The starting design is a 68-residue minibinder with three helices, set against a Ubiquitin Mut7-C domain-containing protein from Pseudomonadota, possibly just one domain of it.

Starting design: DMMKLIREVKRIQKKYADQPRRQGREMKKAYLKNKNNPKISKELKQRMKAFVEGFEQWEEEEEEAANQ

Target: MKITFKLFAGLSEFLPAGAVRNAITLEVPESCSLNDLIDQHRIPRDQVHLVLINGTSRQESERDDPILNGGDAVAMWPPVAGG

This is the structural model for those sequences.
């Protein structure tokens, strides 16, 4: 399935070659989770704070669940307070 | 002071966790109120600025997609 993956603020440095305006289109298995996306791009999990799927925020407890569908847009931001 | 702003940032993110557009607007208000305060660290100001700018970019992209 194809998804749009967006990384904002300091996370944009983890985007692979081919990314345009903080976004890249990925082909992923239907079982791909949010944590799979995070790990595949070598982002430390504690550097991901806000996650949206199609504009709806998702909790950290959902990050191992198979909640992605073809055509989804996933956006991520790092923490604001703390290091 | 610095601790006051840190508490406000955490409050905004918790209270509006399921309202990302409102979270973005409240974070912007907090940033603008504090951007010129020398008692607030440059690092926190830059993290707040980056969050707000990224969120505004995300909103712009969502509006453009909806208009296509």
């Amino acid at each position: 399935m194809k998804i749009t993956f967006k990384l904002f603020a300091g996370l944009s440095e983890f985007l692979p070659a081919g990314a345009v305006r903080n976004a890249i289109t990925l082909e992923v298995p239907e079982s791909c989770s949010l944590n799979d996306l995070i790990d595949q791009h070598r982002i430390p999990r504690d550097q991901v704070h806000l996650v949206l799927i199609n504009g709806t925020s998702r909790q950290e407890s959902e990050r191992d669940d198979p909640i992605l569908n073809g055509g989804d847009a996933v956006a991520m931001w790092p923490p604001v307070a703390g290091g | 002071d610095m601790m006051k702003l840190i508490r406000e940032v955490k409050r905004i993110q918790k209270k509006y966790a399921d309202q990302p557009r409102r979270q973005g607007r409240e974070m912007k208000k907090a940033y603008l109120k504090n951007k010129n305060n020398p008692k607030i660290s440059k690092e926190l100001k830059q993290r707040m600025k980056a969050f707000v700018e990224g969120f505004e970019q995300w909103e712009e992209e969502e509006e453009e997609a909806a208009n296509q």

Helix 3 supplies much of the interface. Its Phe51, Phe55 and Trp58 cover a hydrophobic patch formed by target Phe8, Leu50, Leu52 and Trp77, and its Glu61 makes a salt bridge with target Lys6. Helix 1 lies against target His49, Val80 and Ala81, while Pro20 in helix 2 rests on target Leu52. All structures and binding outcomes here come from computation rather than measurement.

Each trial mutates the template, meaning the best design so far, which is replaced only when a variant comes out ahead.

## Trial 1

What happens with p.Asp18Gln, in the loop after helix 1, and p.Gly54Tyr, in helix 3?

Result: The pair comes out far behind in the prediction. No reliable bound arrangement emerges, so the new contacts are unknown. Binder Gly54 sits just within reach of target Phe8 and Trp77, and a tyrosine ring may not fit where the helix approaches them.

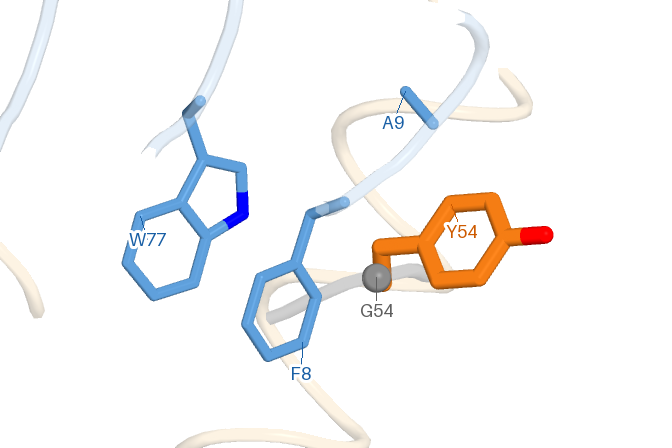
The site of p.Gly54Tyr, with the old residue in gray, the new in orange and target Phe8, Ala9 and Trp77 in blue. Throughout, dashed lines are the polar contacts of just the one model drawn; some don't hold up in repeat predictions, and the text doesn't count them.

## Trial 2

How does the design fare with p.Gln13Ser in helix 1 and p.Trp58Tyr in helix 3?

Result: It comes out about level in the prediction, and the template stays. The short serine gives up glutamine's hydrogen bond and packing with target His49. Tyrosine keeps tryptophan's contacts with target Phe8, Leu52 and Trp77, adds Ala75 and hydrogen-bonds to the Gly55 backbone. Binder Glu62 also pairs with target Lys6, so gains may offset losses.

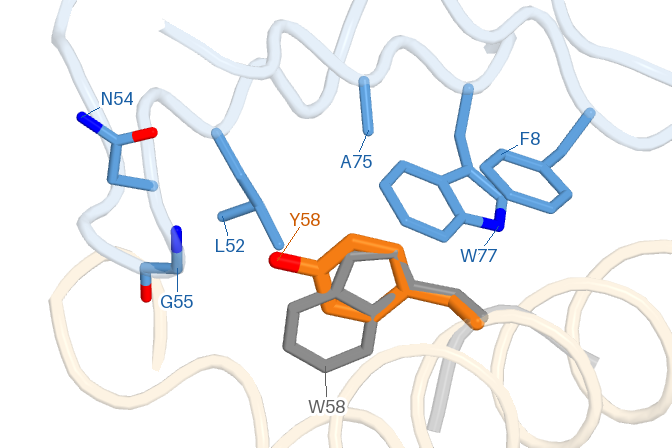
p.Trp58Tyr among target Phe8, Leu52, Gly55, Ala75 and Trp77.

## Trial 3

What follows from p.Ala17Leu in the first loop and p.Pro20Asp in helix 2?

Result: In the prediction, this variant comes out behind. The backbone hydrogen bond from binder position 17 to target Ser57 disappears, although binder Gln13 gains one to the backbone of target Val80. Aspartate still meets target Leu52, but a charged group probably suits that hydrophobic neighbour less than proline does.

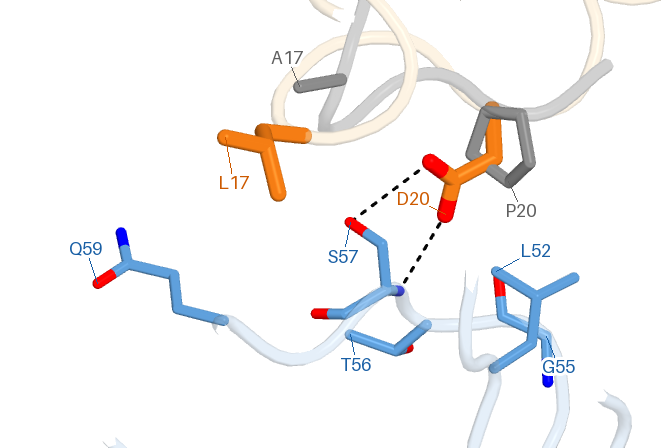
p.Pro20Asp and p.Ala17Leu near target Leu52, Ser57 and Gln59.

## Trial 4

What about p.Met27Val in helix 2 with p.Gly54Lys in helix 3?

Result: These come out far behind in the prediction, with no dependable placement on the target. Beforehand, binder Met27 only grazes target Val80, as Gly54 does target Phe8 and Trp77. Both large replacements for the glycine fare alike, which suggests crowding, though neither is tested alone.

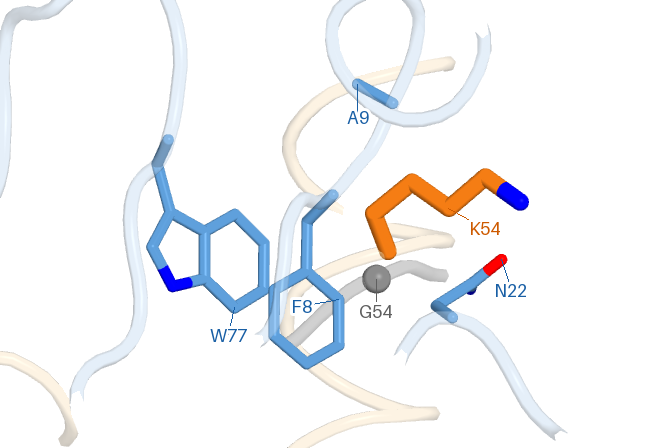
p.Gly54Lys beside target Phe8, Ala9, Asn22 and Trp77.

## Trial 5

How do p.Asp18Gly in the first loop and p.Lys29Arg in helix 2 compare with the template?

Result: They come out ahead in the prediction, and both are carried forward. Binder position 18 still only brushes target Ser57, and position 29 has no lasting contact. Elsewhere, binder Gln13 gains a hydrogen bond to the backbone of target Val80, and binder Pro20 settles against target Ser57. Glycine's flexibility may let the loop adjust, but the two contributions cannot be separated.

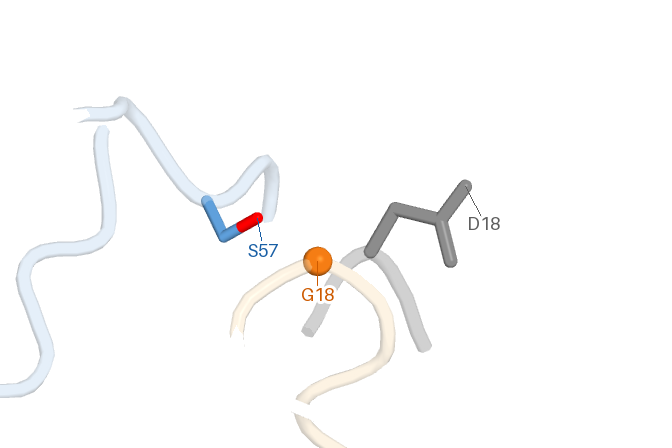
p.Asp18Gly next to target Ser57.

## Trial 6

What do two leucines do, p.Gln13Leu in helix 1 and p.Phe55Leu in helix 3?

Result: The design comes out behind in the prediction. Leucine's nonpolar side chain cannot make glutamine's hydrogen bonds to the backbone of target Val80 and Ala81. Binder position 55 keeps target Trp77 but loses Leu50, and binder Pro20 and Met27 also lose packing. The missing hydrogen bonds are a plausible cause.

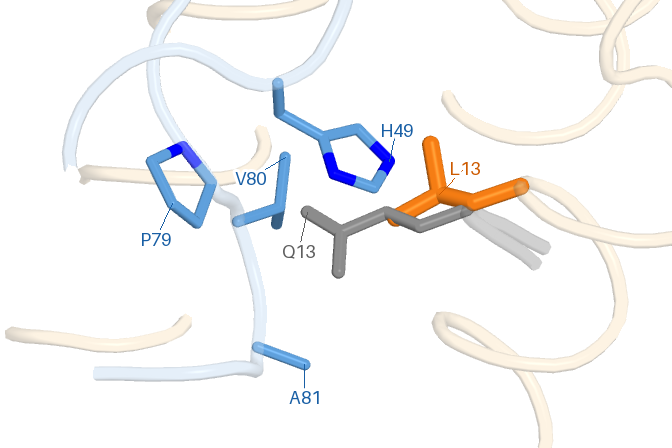
p.Gln13Leu with target His49, Pro79, Val80 and Ala81.

## Trial 7

What is the effect of p.Leu44Val in helix 3?

Result: Valine comes out behind in the prediction. Leucine lightly touches target Val80, and the shorter side chain falls out of steady contact. Binder Gln13 trades its hydrogen bond to target Val80 for one to His49, and binder Pro20 leaves target Ser57. The leucine may therefore help position the helices.

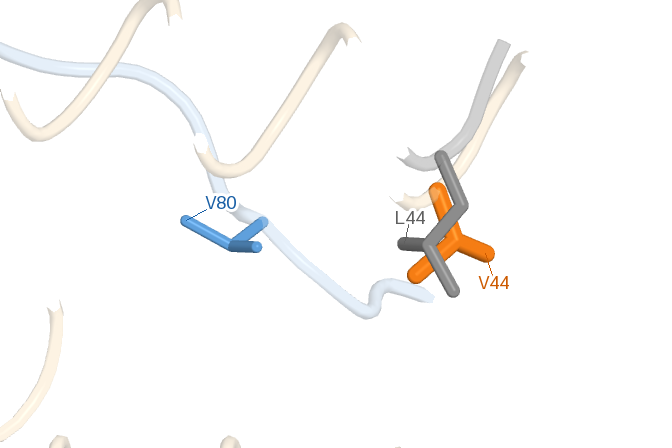
p.Leu44Val near target Val80.

## Trial 8

How does p.Gln57Ile, further along helix 3, fare?

Result: It comes out behind the template in the prediction. Both side chains lie against target Phe8, but only glutamine's amide can hydrogen-bond to target Asn22 and the Arg21 backbone. Binder Gln13, Pro20 and Phe51 lose contacts too, suggesting that these bonds steady the wider interface.

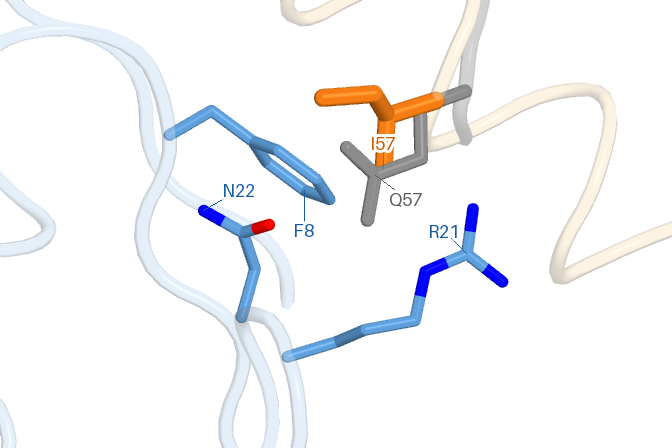
p.Gln57Ile facing target Phe8, Arg21 and Asn22.

## Trial 9

What comes of p.Glu62Asp, which shortens an acidic side chain in helix 3?

Result: The prediction has it coming out behind. Neither residue holds a steady contact with the target, and the only loss is distant, between binder Pro20 and target Ser57. The contacts do not readily explain this outcome.

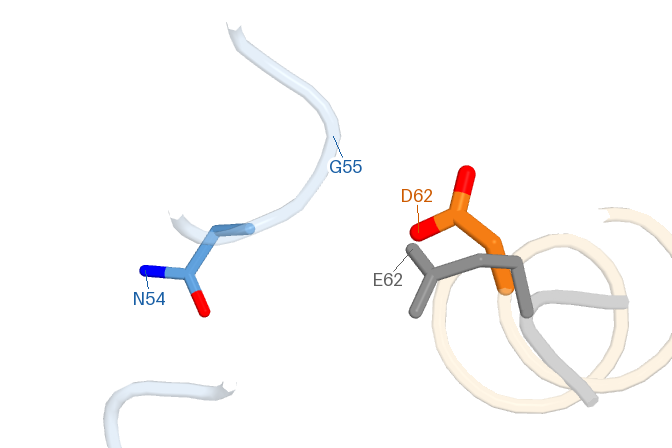
p.Glu62Asp with target Asn54 and Gly55.

## Trial 10

What if p.Gly18Lys in the first loop accompanies p.Glu62Leu in helix 3?

Result: Together they come out behind in the prediction. Lysine reaches target Gln59 and leucine skims target Asn54 and Gly55, where the old residues make little contact. However, binder Gln57 loses its hydrogen bond to target Asn22. That loss, or reduced loop flexibility, may outweigh the added packing.

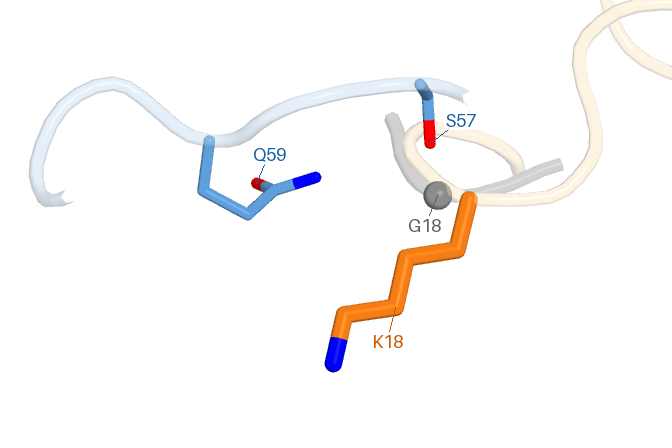
p.Gly18Lys beside target Ser57 and Gln59.

## Trial 11

Where do p.Gln13Trp in helix 1 and p.Phe51Leu in helix 3 leave the design?

Result: It comes out far behind in the prediction. Tryptophan lies against target His49 and Leu50 without glutamine's hydrogen bonds, while leucine keeps target Trp77 and Val80 but exchanges Leu50 for Pro78. Binder Ile6 replaces Val9 and Lys10 against target Ala81, and binder Ala17 loses its bond to target Ser57, suggesting that helix 1 shifts.

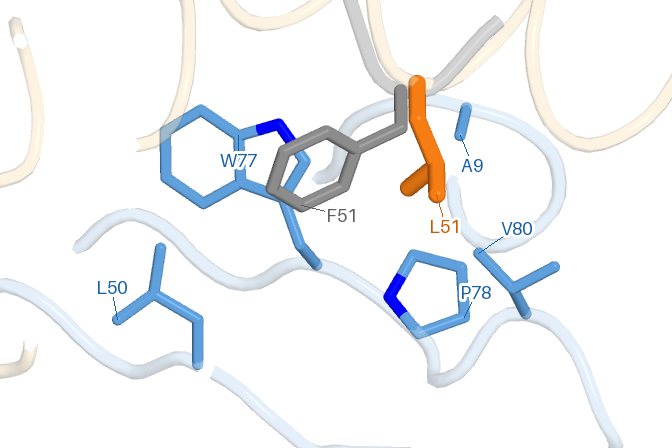
p.Phe51Leu among target Leu50, Trp77, Pro78 and Val80.

## Trial 12

What does p.Gln13Tyr do on its own in helix 1?

Result: Tyrosine comes out far behind in the prediction. It retains target His49 but loses the packing against Pro79 and Val80 and the hydrogen bonds to the Val80 and Ala81 backbone. Binder Pro20 and Met27 also lose contacts. A slim amide seems to fit this target loop much better than a rigid ring.

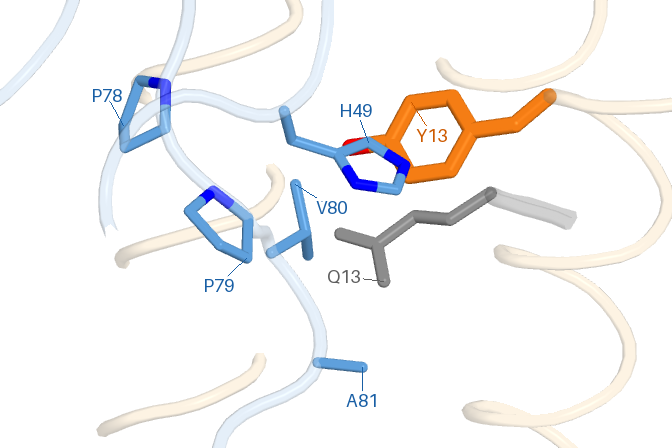
p.Gln13Tyr with target His49 and Pro78 through Ala81.

## Trial 13

How does the design respond to p.Glu61Lys, a charge reversal in helix 3?

Result: In the prediction it comes out far behind. The salt bridge to target Lys6 is gone, and the new lysine instead lies against target Arg21, bonding to its backbone. Binder Pro20, Phe51 and Gln57 each lose packing. Replacing an attraction with like charges probably accounts for much of the drop.

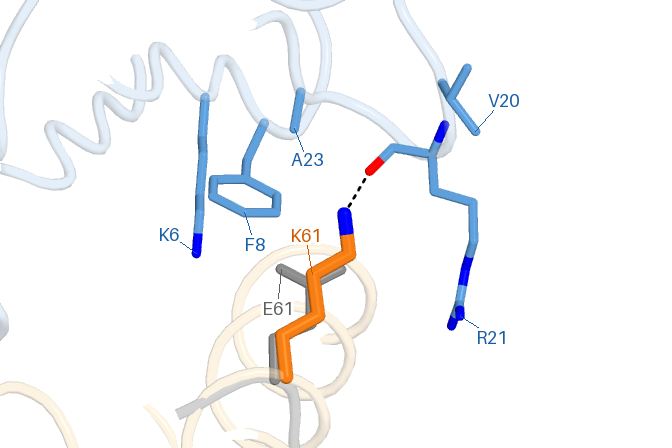
p.Glu61Lys near target Lys6, Phe8 and Arg21.

## Trial 14

What about p.Asn37Lys, in the loop between helices 2 and 3?

Result: Lysine comes out ahead in the prediction and enters the template. Neither residue has a lasting contact with the target, and no interface contact changes. The contacts offer no explanation, though an effect within the binder is possible.

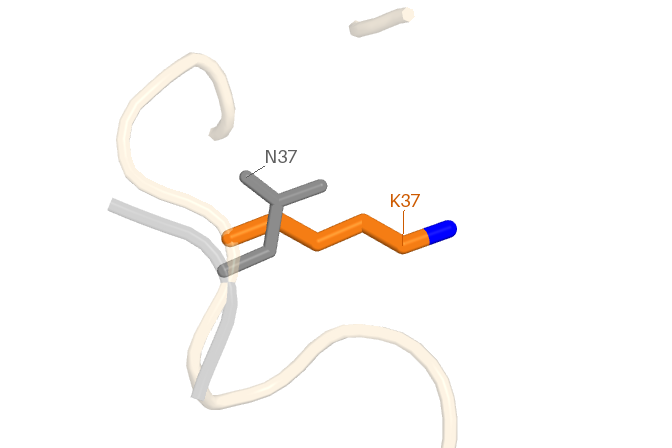
p.Asn37Lys, with no target residue close enough to draw.

## Trial 15

What happens when p.Phe55Ile puts a branched side chain in helix 3?

Result: This mutation comes out ahead in the prediction and is kept. Isoleucine holds target Trp77 and releases Leu50. Binder Trp58 leaves target Gly55, while binder Gln23 gains a hydrogen bond to target His49. Isoleucine's shape may allow a better seating. The earlier leucine here is no clean comparison, because that variant also lacks binder Gln13.

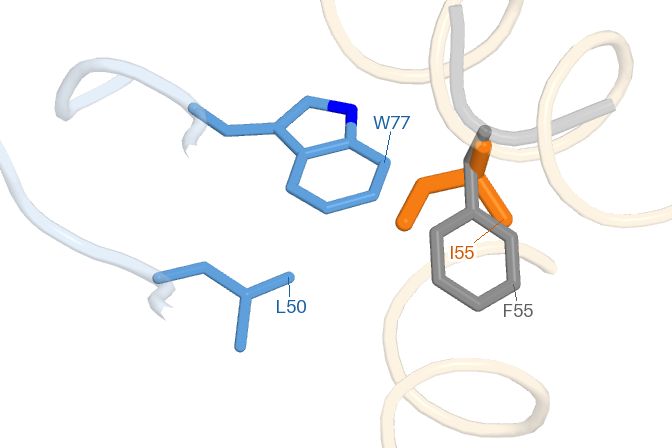
p.Phe55Ile beside target Leu50 and Trp77.

## Trial 16

How do p.Gly18Asp, restoring the original loop residue, and p.Ile55Met in helix 3 fare?

Result: The combination comes out behind in the prediction. As before, binder position 18 brushes target Ser57 and position 55 meets target Trp77. Binder Trp58 regains target Gly55, but binder Gln13 and Gln23 disengage from target His49, and Gln13 loses its bond to target Val80. Either mutation could cause these indirect losses.

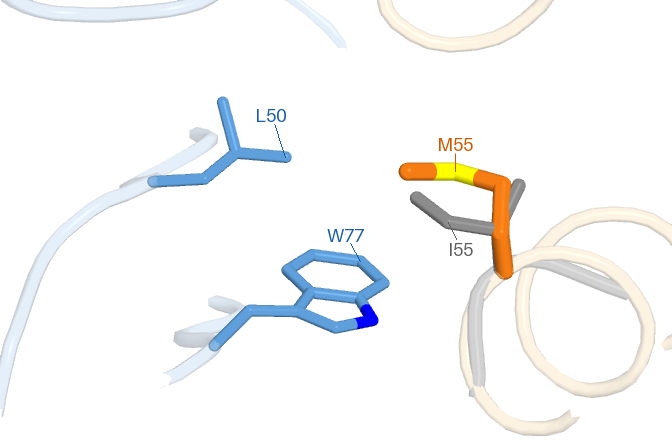
p.Ile55Met with target Leu50 and Trp77.

## Trial 17

What follows from p.Leu5Ala early in helix 1 and p.Ala65Leu late in helix 3?

Result: The two come out ahead in the prediction, and both join the template. Neither position steadily touches the target before or after, so the contacts leave the gain unexplained, and neither mutation can be credited alone.

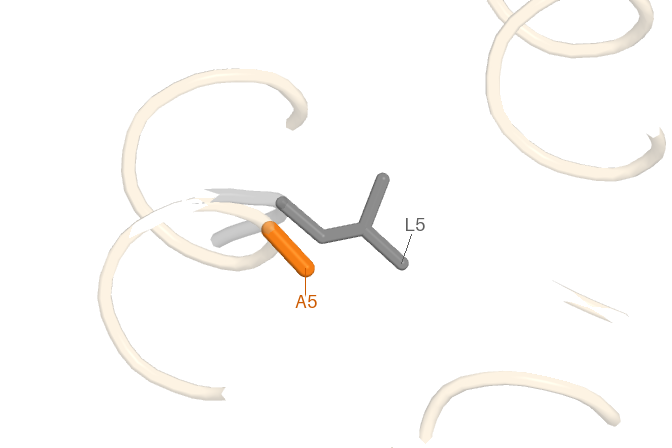
p.Leu5Ala, with no target residue near enough to show.

## Trial 18

What is the effect of p.Lys10Asn and p.Gln13Ser, both in helix 1?

Result: The shorter side chains come out behind in the prediction. Asparagine only grazes target Ala81 and lacks lysine's hydrogen bond to the Gly82 backbone. Serine loses the bonds to target Val80 and Ala81 and scarcely reaches His49, which binder Gln23 also releases. New packing between binder Leu44 and target Val80 apparently does not compensate.

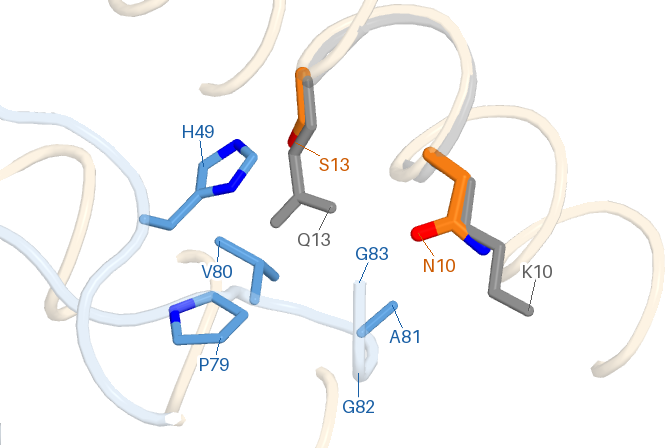
p.Gln13Ser and p.Lys10Asn with target His49 and Pro79 through Gly83.

## The resulting design

The best design carries p.Leu5Ala, p.Asp18Gly, p.Lys29Arg, p.Asn37Lys, p.Phe55Ile and p.Ala65Leu. It comes out far ahead of the start in the prediction, with a confidently modelled interface.

Final sequence: DMMKAIREVKRIQKKYAGQPRRQGREMKRAYLKNKNKPKISKELKQRMKAFVEGIEQWEEEEEELANQ

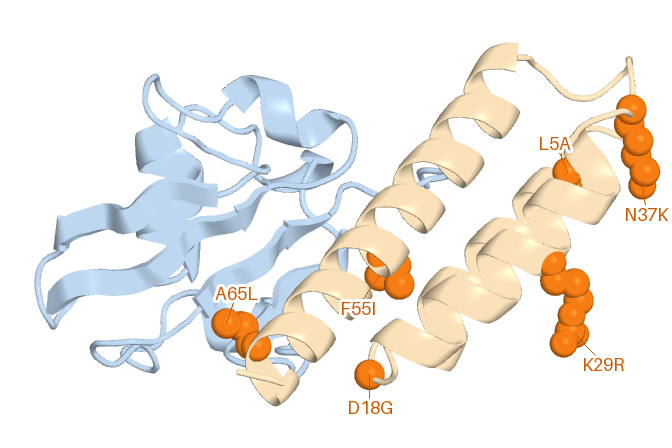
The whole final complex, with the target in pale blue, the binder in pale orange and side chains that differ from the start as orange spheres.

## What the target wants

The predictions favor a hydrophobic centre bordered by well-placed polar groups. Binder Phe51, Ile55 and Trp58 gather around target Trp77, while binder Val9, Met27, Arg47 and Met48 surround target Val80. Isoleucine is preferred to phenylalanine at binder position 55, and position 58 may accept tyrosine as its aromatic residue.

At the edges, single mutations support three binder residues: glutamine at 13 for the backbone of target Val80 and Ala81, glutamine at 57 for target Arg21 and Asn22, and acidic Glu61 for target Lys6. Binder Lys10, Ala17 and Gln23 add further hydrogen bonds. Positions with little direct contact also matter, with binder Lys37, Leu44 and Glu62 each favored over the alternative tested alone. Support for glycine at binder positions 18 and 54 comes only from paired mutations.

In the binder, the predictions argue most strongly against an aromatic ring at 13, a positive charge at 61 and, with less certainty, a bulky side chain at 54.